The target was an N-acetyltransferase domain-containing protein from Bacteroidota.

Target sequence: MPESNYERMMRLVEEVFAVKNDPSQLDVDQEVLERLKKLHHASVSEYDAGNGPVAWLLVIPTTQDLMLKFLEKEITENELFDLTPADVEFDALYLCSAIVLEEYRQKGFIKQLALTAIDEIRKEHPLKSLFTWPFTREGDLASEAIARVVSLPLYKR

Starting minibinder sequence: MSERERKKRRLEEVEREMRVVLLLAWLVAIRGRKGSAARFERYRKRFYELAAIRRELMRELEEM

This is the structural model for those sequences.
């Protein structure tokens, strides 16, 4: 029986874990996932090709004040998440992380997920800017393409 | 409810839990601290337990 996309995605996640060792990162559990959903249901977006997820996008709606502190290196990524209040109007969106199975890369799935998530969030929140912390050329270019389509300023740490 | 339909519902439940556990593993992997290895290993272990159950259910459904 061929390997499912669930198993393929888990192997990719294992590779991400093996590479990342950052003591400033947020300790994640079910409570963190529920809190992300409380910020907005579109904070975590998924594309499933029929036998498991093949792409995920994590965005964090937040405030201009917290965005500016993050861009100025006054707060960490974990502090950005922890300090974001649950019951306010959000006017900044952090393009946080994406993961895509290799054969689905460079086909616009992350851009599509982002455009959909931004549209959903803008129904309830007056987004004024996007921001990101690019670690790859692909992520950098994708964030610029997203910002062009939605006509929002993009800031980078 | 038929045996086939009961197995399909169980498969859906297993796949739903697999998705959650896999997402939690990803969130730990991108956001973990020192000490995250134990939490990641719990999610990894649970995921592969569910994957084995899913394989068996799919094999049984194929035979029906």

All structures and binding changes described here were predicted by computation, not observed in experiments.

## Position 30

The first mutant put histidine in place of Ile30, a residue on the binder's first helix that only grazed target Val16, Lys20, Leu58 and Ser97. Predicted binding came out flat, so the starting design remained the current lead. His30 sat just as loosely, which may explain the indifference. Nearby, binder Arg33 gained a salt bridge to target Asp27, while some packing on target Val28 and Leu33 disappeared.

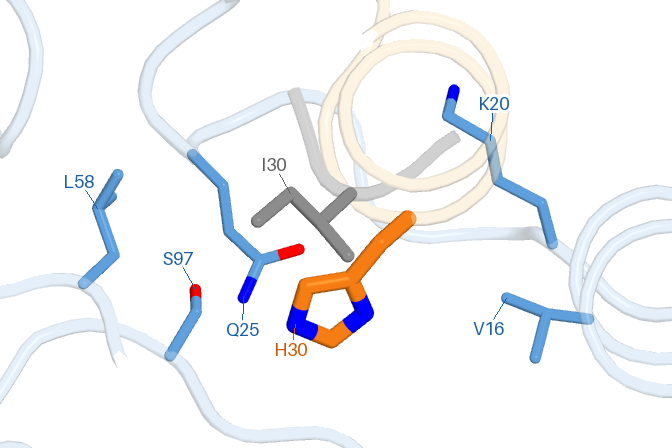
Histidine (orange) in place of Ile30 (gray), with target Val16, Lys20, Gln25, Leu58 and Ser97 in blue. In every panel, a dashed line is a polar contact in that particular model; the description keeps to bonds found in a majority of the models.

## Position 24

Asparagine went in place of Leu24, which lay against target Gln30 and Leu33. The replacement seemed to do nothing for modelled binding and was dropped. Asn24 kept only the Leu33 contact, and the binder's backbone found hydrogen bonds to target Asn21 and Asn78. A hydrophobic side chain was apparently optional here.

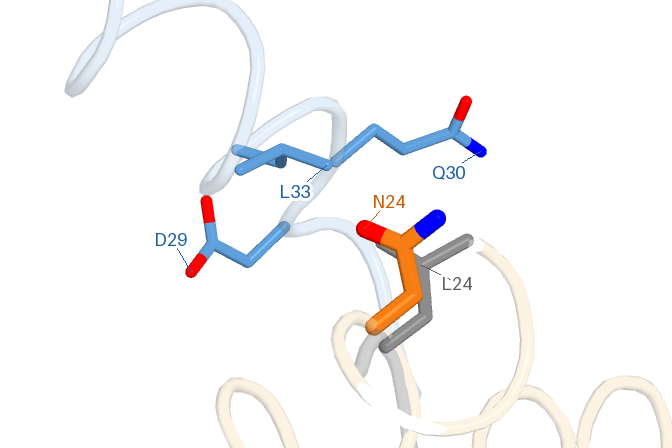
Asparagine in place of Leu24, beside target Asp29, Gln30 and Leu33.

## Positions 51 and 54

On the second helix, proline went in place of Ala51, which touched target Glu7, and phenylalanine in place of Arg54, which rested on target Tyr6. The pair looked binding-neutral in the prediction and was not kept. Pro51 still met Glu7, while Phe54 found no lasting partner. A new hydrogen bond from binder Glu15 to Tyr6 may have offset that loss.

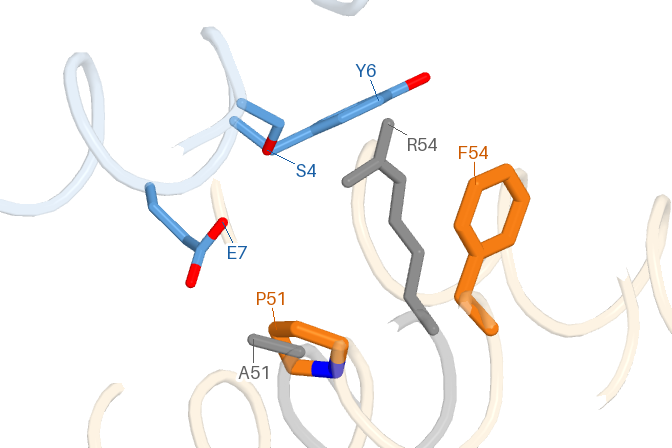
Proline in place of Ala51 and phenylalanine in place of Arg54, with target Ser4, Tyr6 and Glu7.

## Threonine at 54

This mutant carried only threonine in place of Arg54, the neighbour of target Tyr6. It was predicted to bind about as well as the current lead, which stood. The shorter side chain made no steady contact, suggesting that arginine's packing on the ring had contributed little.

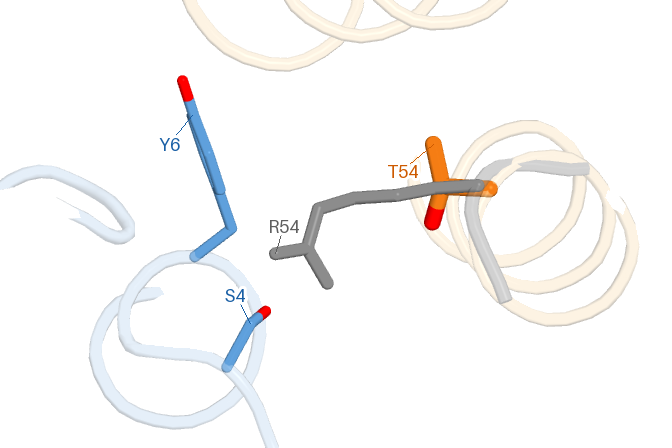
Threonine in place of Arg54, near target Ser4 and Tyr6.

## Tryptophan at 54

Tryptophan in place of Arg54 brought a large aromatic group to the same spot beside target Tyr6. Computationally, this mutant bound comparably to the current lead and was set aside. Trp54 leaned on target Ser4 instead, and binder Arg55 reached target Met1. With small and large residues both tolerated, the position looked peripheral.

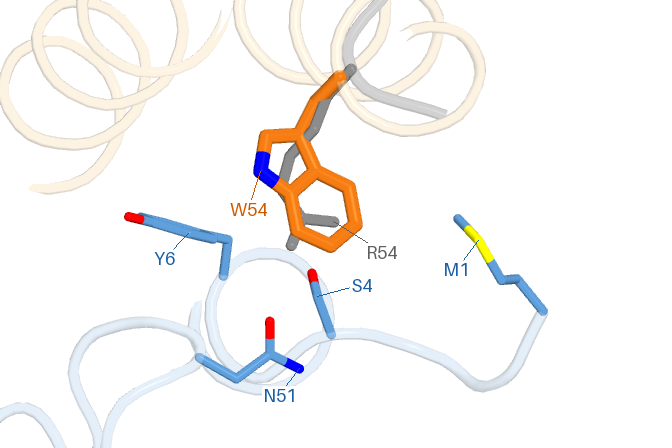
Tryptophan in place of Arg54, with target Met1, Ser4, Tyr6 and Asn51.

## Position 32

Histidine went in place of Gly32, whose backbone hydrogen-bonded to target Gln25 at the end of the first helix. The call on predicted binding was no change, and glycine stayed. His32 lay against target Lys20 and hydrogen-bonded to it, probably trading one polar contact for another of similar worth.

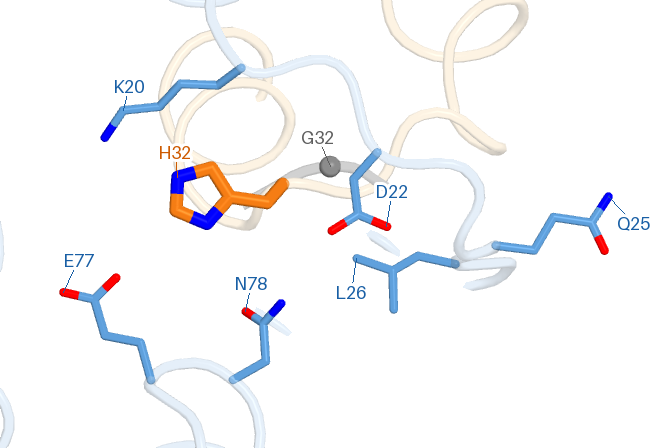
Histidine in place of Gly32, with target Lys20, Asp22, Gln25, Leu26, Glu77 and Asn78.

## Positions 22 and 54

This mutant combined lysine in place of Leu22 with tyrosine in place of Arg54. Leu22 nestled among target Tyr6, Met9, Met10 and Trp56, whereas Arg54 touched only Tyr6. The pair seemed to hurt modelled binding and was discarded. No reliable bound arrangement emerged, so the new contacts were unknown. Burying a charge in a hydrophobic patch was a plausible cause, given the earlier tolerance at 54, but neither replacement was tested alone.

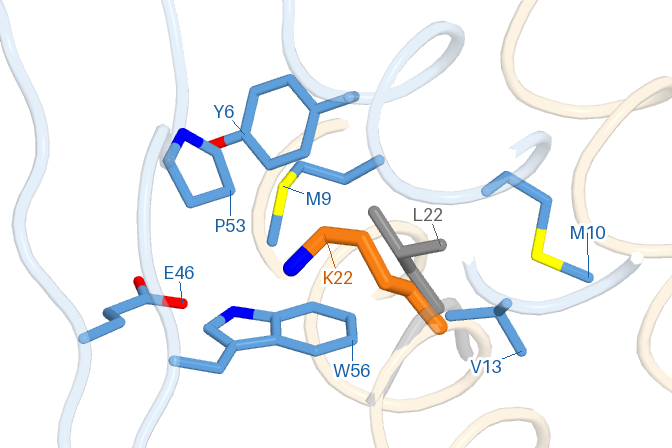
Lysine in place of Leu22, with target residues including Tyr6, Met9, Met10 and Trp56.

## Position 29

Tyrosine went in place of Ala29, which sat against target Val16 and Phe17. The prediction read as neutral for binding, and alanine was retained. Tyr29 met the same two residues, while binder Ile30 settled onto target Leu58 and Ser97. The site seemed to have room for a ring without rewarding it.

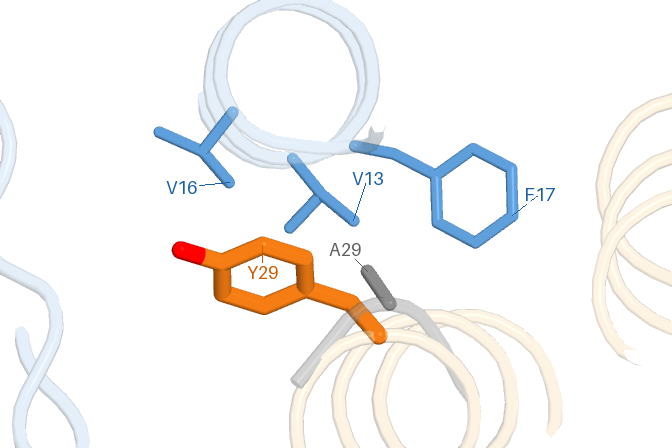
Tyrosine in place of Ala29, beside target Val13, Val16 and Phe17.

## Position 33

In the binder's loop, glycine went in place of Arg33, which ran along target Gln25, Leu26 and Asp27 and hydrogen-bonded to the Gln25 backbone. This mutant was predicted to bind better and became the current lead. Gly33 formed a backbone-to-backbone hydrogen bond with target Asp22, and binder Arg31 gained contact with target Asn78. Glycine allows backbone angles that other residues resist, so a more comfortable loop shape may have outweighed the lost side-chain contacts.

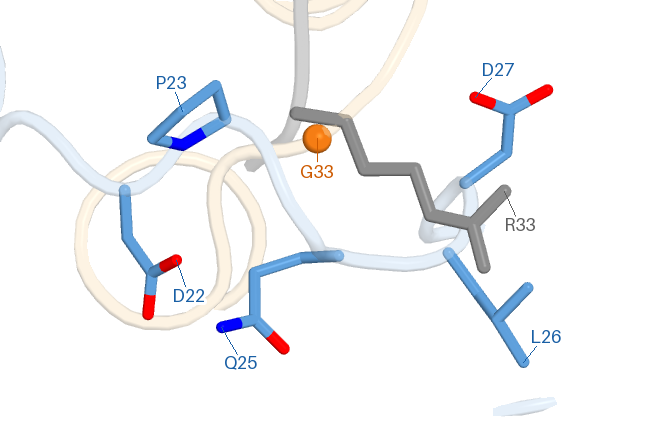
Glycine in place of Arg33, with target Asp22, Pro23, Gln25, Leu26 and Asp27.

## Positions 15 and 30

Tryptophan went in place of Glu15, which touched target Tyr6, and methionine in place of Ile30, still loosely seated near target Ser97. In the computation, this mutant compared unfavorably with the current lead and was dropped. Trp15 covered target Ser4 and Tyr6, and Met30 reached Ser97. However, binder Arg19 lost its hydrogen bond to Tyr6 and its salt bridge to target Asp48. The bulky indole may have disturbed that network, though the methionine could not be cleared of blame.

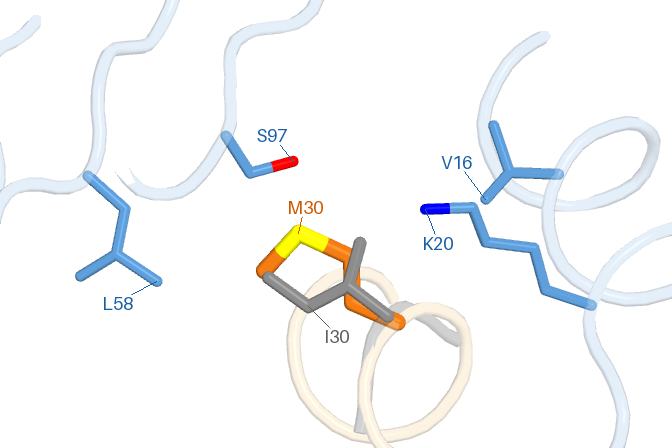
Methionine in place of Ile30, with target Val16, Lys20, Leu58 and Ser97.

## Position 56

Arginine in place of Glu56 reversed a charge on the second helix, at a site with no steady target contact. Expected binding stayed level, and the current lead was unchanged. Arg56 found no partner either, presumably lying too far from the target to matter.

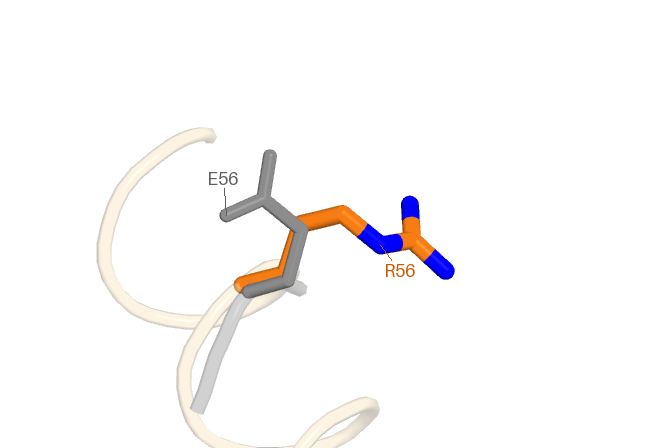
Arginine in place of Glu56, with no target residue close enough to draw.

## Positions 32 and 39

Valine went in place of Gly32, which now only brushed target Asp22, Gln25 and Leu26, and phenylalanine in place of Arg39, which made a salt bridge to target Asp27 and a hydrogen bond to the target's Val28 backbone. The replacements appeared to weaken predicted binding and were not kept. In a shifted pose, Val32 met target Leu58 and Phe81, and binder Arg31 left target Val28 and Asn78. Phe39 touched Asp27 but could not reproduce arginine's polar bonds. Either the shift or those missing bonds could have been responsible.

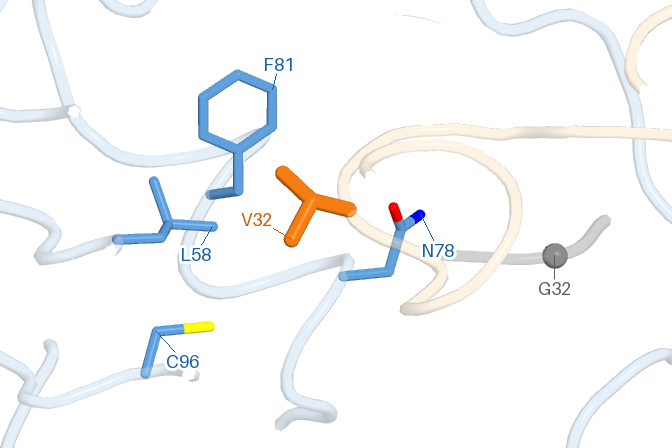
Valine in place of Gly32, with the old binder laid onto the new pose beside target Leu58, Asn78, Phe81 and Cys96.

## Position 26

Serine went in place of Trp26, which was surrounded by target Val13, Trp56, Leu58, Ser97, Ala98 and Ile99. The model pointed to a large loss of binding, so tryptophan stayed. The mutant could not be placed on the target with confidence. A small hydroxyl side chain probably left this mostly hydrophobic pocket empty, removing an anchor for the first helix.

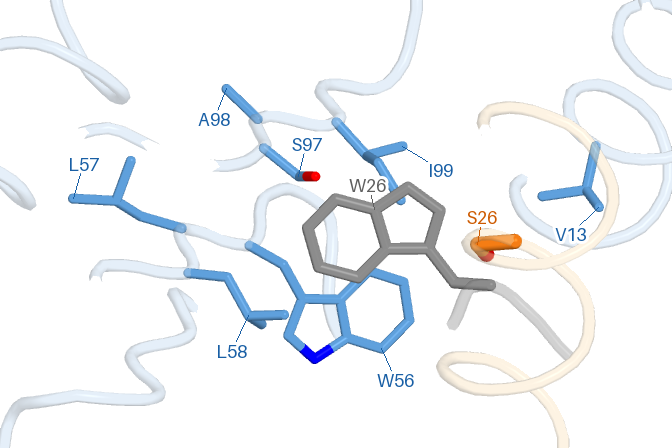
Serine in place of Trp26, with target residues including Val13, Trp56, Leu58 and Ile99.

## Position 25

Glutamine went in place of Ala25, which touched target Met10. The mutant was expected to bind about the same and was passed over. Gln25 kept that contact and added none, which may be why its extra length bought nothing. Binder Tyr48 lost its hydrogen bond to target Glu14 without evident cost.

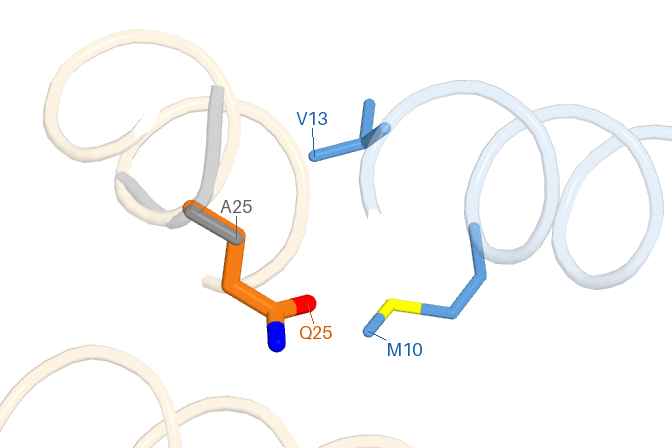
Glutamine in place of Ala25, beside target Met10 and Val13.

## Positions 30 and 36

This mutant had aspartate in place of Ile30, which skimmed target Val16, Lys20, Leu58 and Ser97, and proline in place of Ser36, a loop residue in faint contact with target Phe17. Computationally, it bound more favorably than the current lead and succeeded it. Asp30 hydrogen-bonded to Ser97 and, through its backbone, to Lys20, although binder Gly33 lost its bond to target Asp22. Pro36 scarcely reached target Asp27. Aspartate may have suited its polar neighbours and proline may have stiffened the loop, but their contributions were not separated.

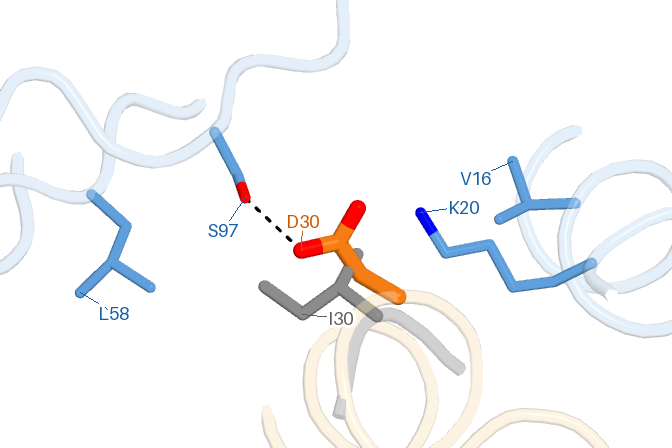
Aspartate in place of Ile30, with target Val16, Lys20, Leu58 and Ser97.

## Positions 29 and 36

Methionine went in place of Ala29, which rested on target Val16 and Phe17, and asparagine in place of Pro36, which grazed target Asp27. Predicted binding was sharply down, and both were rejected. Met29 added contacts with target Val13 and Lys20, and Asn36 hydrogen-bonded to the target's Leu26 backbone, so the contacts did not explain the fall. Since tyrosine had fitted at 29, bulk alone seemed an unlikely cause. Losing proline's rigidity was an unproven possibility.

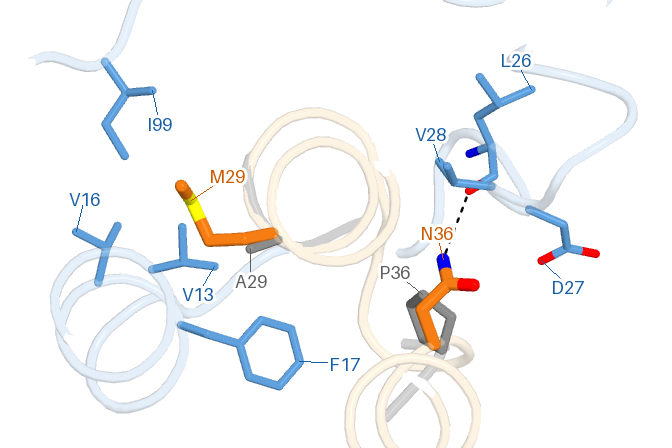
Methionine in place of Ala29 and asparagine in place of Pro36, with target residues including Val13, Val16, Phe17, Leu26 and Asp27.

## Positions 22 and 34

Asparagine went in place of Leu22, amid target Tyr6, Met9, Met10 and Trp56, and tyrosine in place of Lys34, which touched target Ala18. The pair seemed to hurt computed binding severely and was abandoned. Asn22 stayed against the methionines and Trp56 and hydrogen-bonded to the Tyr6 backbone, while Tyr34 held no steady contact. That bond may not have repaid the cost of stripping water from an amide, though the loop replacement could also have contributed.

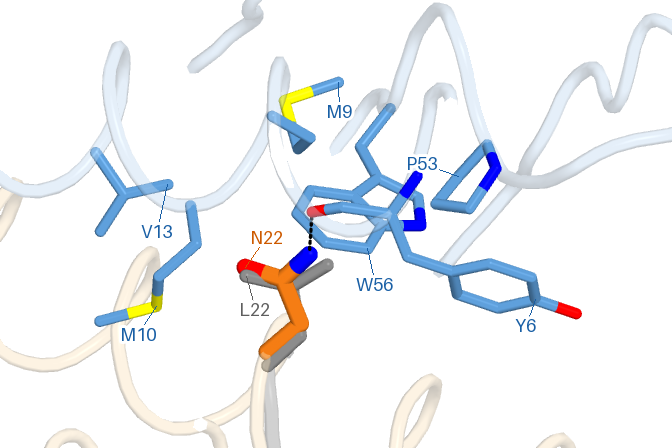
Asparagine in place of Leu22, with target residues including Tyr6, Met9, Met10 and Trp56.

## Phenylalanine at 22

Phenylalanine in place of Leu22 offered a larger hydrophobic group to the same target patch of Tyr6, Met9, Met10 and Trp56. This mutant was predicted to bind worse, and leucine stayed. Phe22 gained target Val13 but lost Tyr6, and binder Val28, Ala29 and Phe40 each gave up some packing. The ring probably nudged the binder out of position, implying that shape mattered here as well as hydrophobicity.

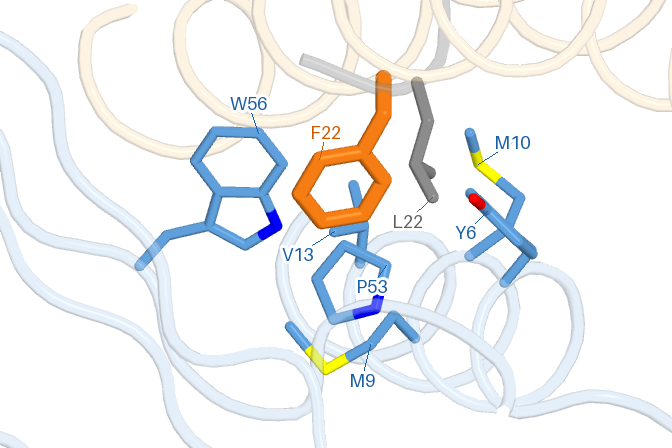
Phenylalanine in place of Leu22, with target Tyr6, Met9, Met10, Val13, Pro53 and Trp56.

## Position 51

Asparagine went in place of Ala51, which by now hardly reached target Glu7. The prediction showed a large gain in binding, and this mutant became the current lead. Asn51 lay against Glu7 and hydrogen-bonded to it, as an amide can and a methyl group cannot. Farther away, binder Leu27 gained target Leu58 and binder Arg31 engaged target Gln25, while binder Ala25 and Phe47 lost some packing. The size of the gain may therefore have reflected a wider reseating as well as the new bond.

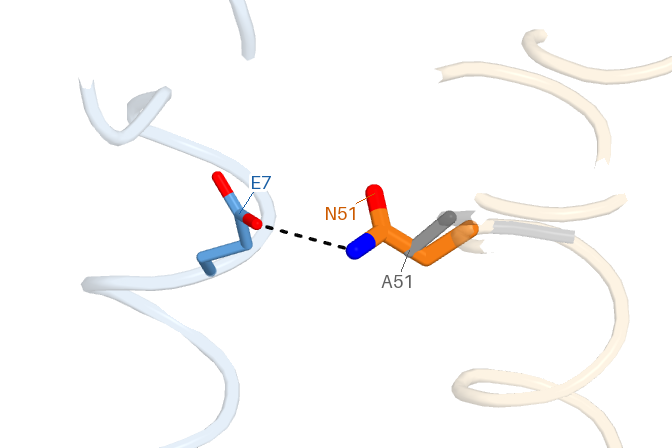
Asparagine in place of Ala51, beside target Glu7.

## What the target wants

The best design carried aspartate in place of Ile30, glycine in place of Arg33, proline in place of Ser36 and asparagine in place of Ala51. It was predicted to bind far better than the starting design, with a confidently modelled interface.

Final sequence: MSERERKKRRLEEVEREMRVVLLLAWLVADRGGKGPAARFERYRKRFYELNAIRRELMRELEEM

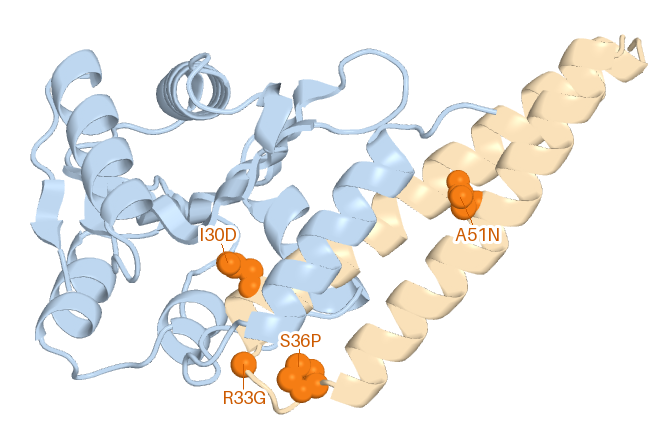
The whole final complex, with the target pale blue, the binder pale orange and the side chains that differ from the start as orange spheres.

The predictions favored a closely fitted hydrophobic centre on the binder's first helix: a large aromatic at 26, where tryptophan met target Val13, Trp56 and Ile99, and leucine at 22 against target Tyr6, Met9, Met10 and Trp56. Binder Leu23, Phe40 and Phe47 extended this surface but were never varied.

Around that centre, they favored polar partners for the target's acidic residues. The clearest gain came from a hydrogen-bonding amide at 51, facing target Glu7. In the final model, binder Arg19 paired with target Glu46 and Asp48, and binder Arg39, Arg44 and Arg55 with target Asp27, Glu14 and Glu7 respectively. In and near the binder's loop, glycine at 33 was preferred, as was the combination of Pro36 and Asp30, the latter ending up bonded to target Lys20 and Ser97.

The replacements tried alone at binder positions 24, 25, 29, 54 and 56 made little predicted difference. The predictions argued directly against a small polar residue at 26 and against phenylalanine at 22. On the evidence of paired replacements only, they also discouraged charged or polar residues at 22, disturbing the salt bridges of Arg19 or Arg39, and combining methionine at 29 with the loss of Pro36.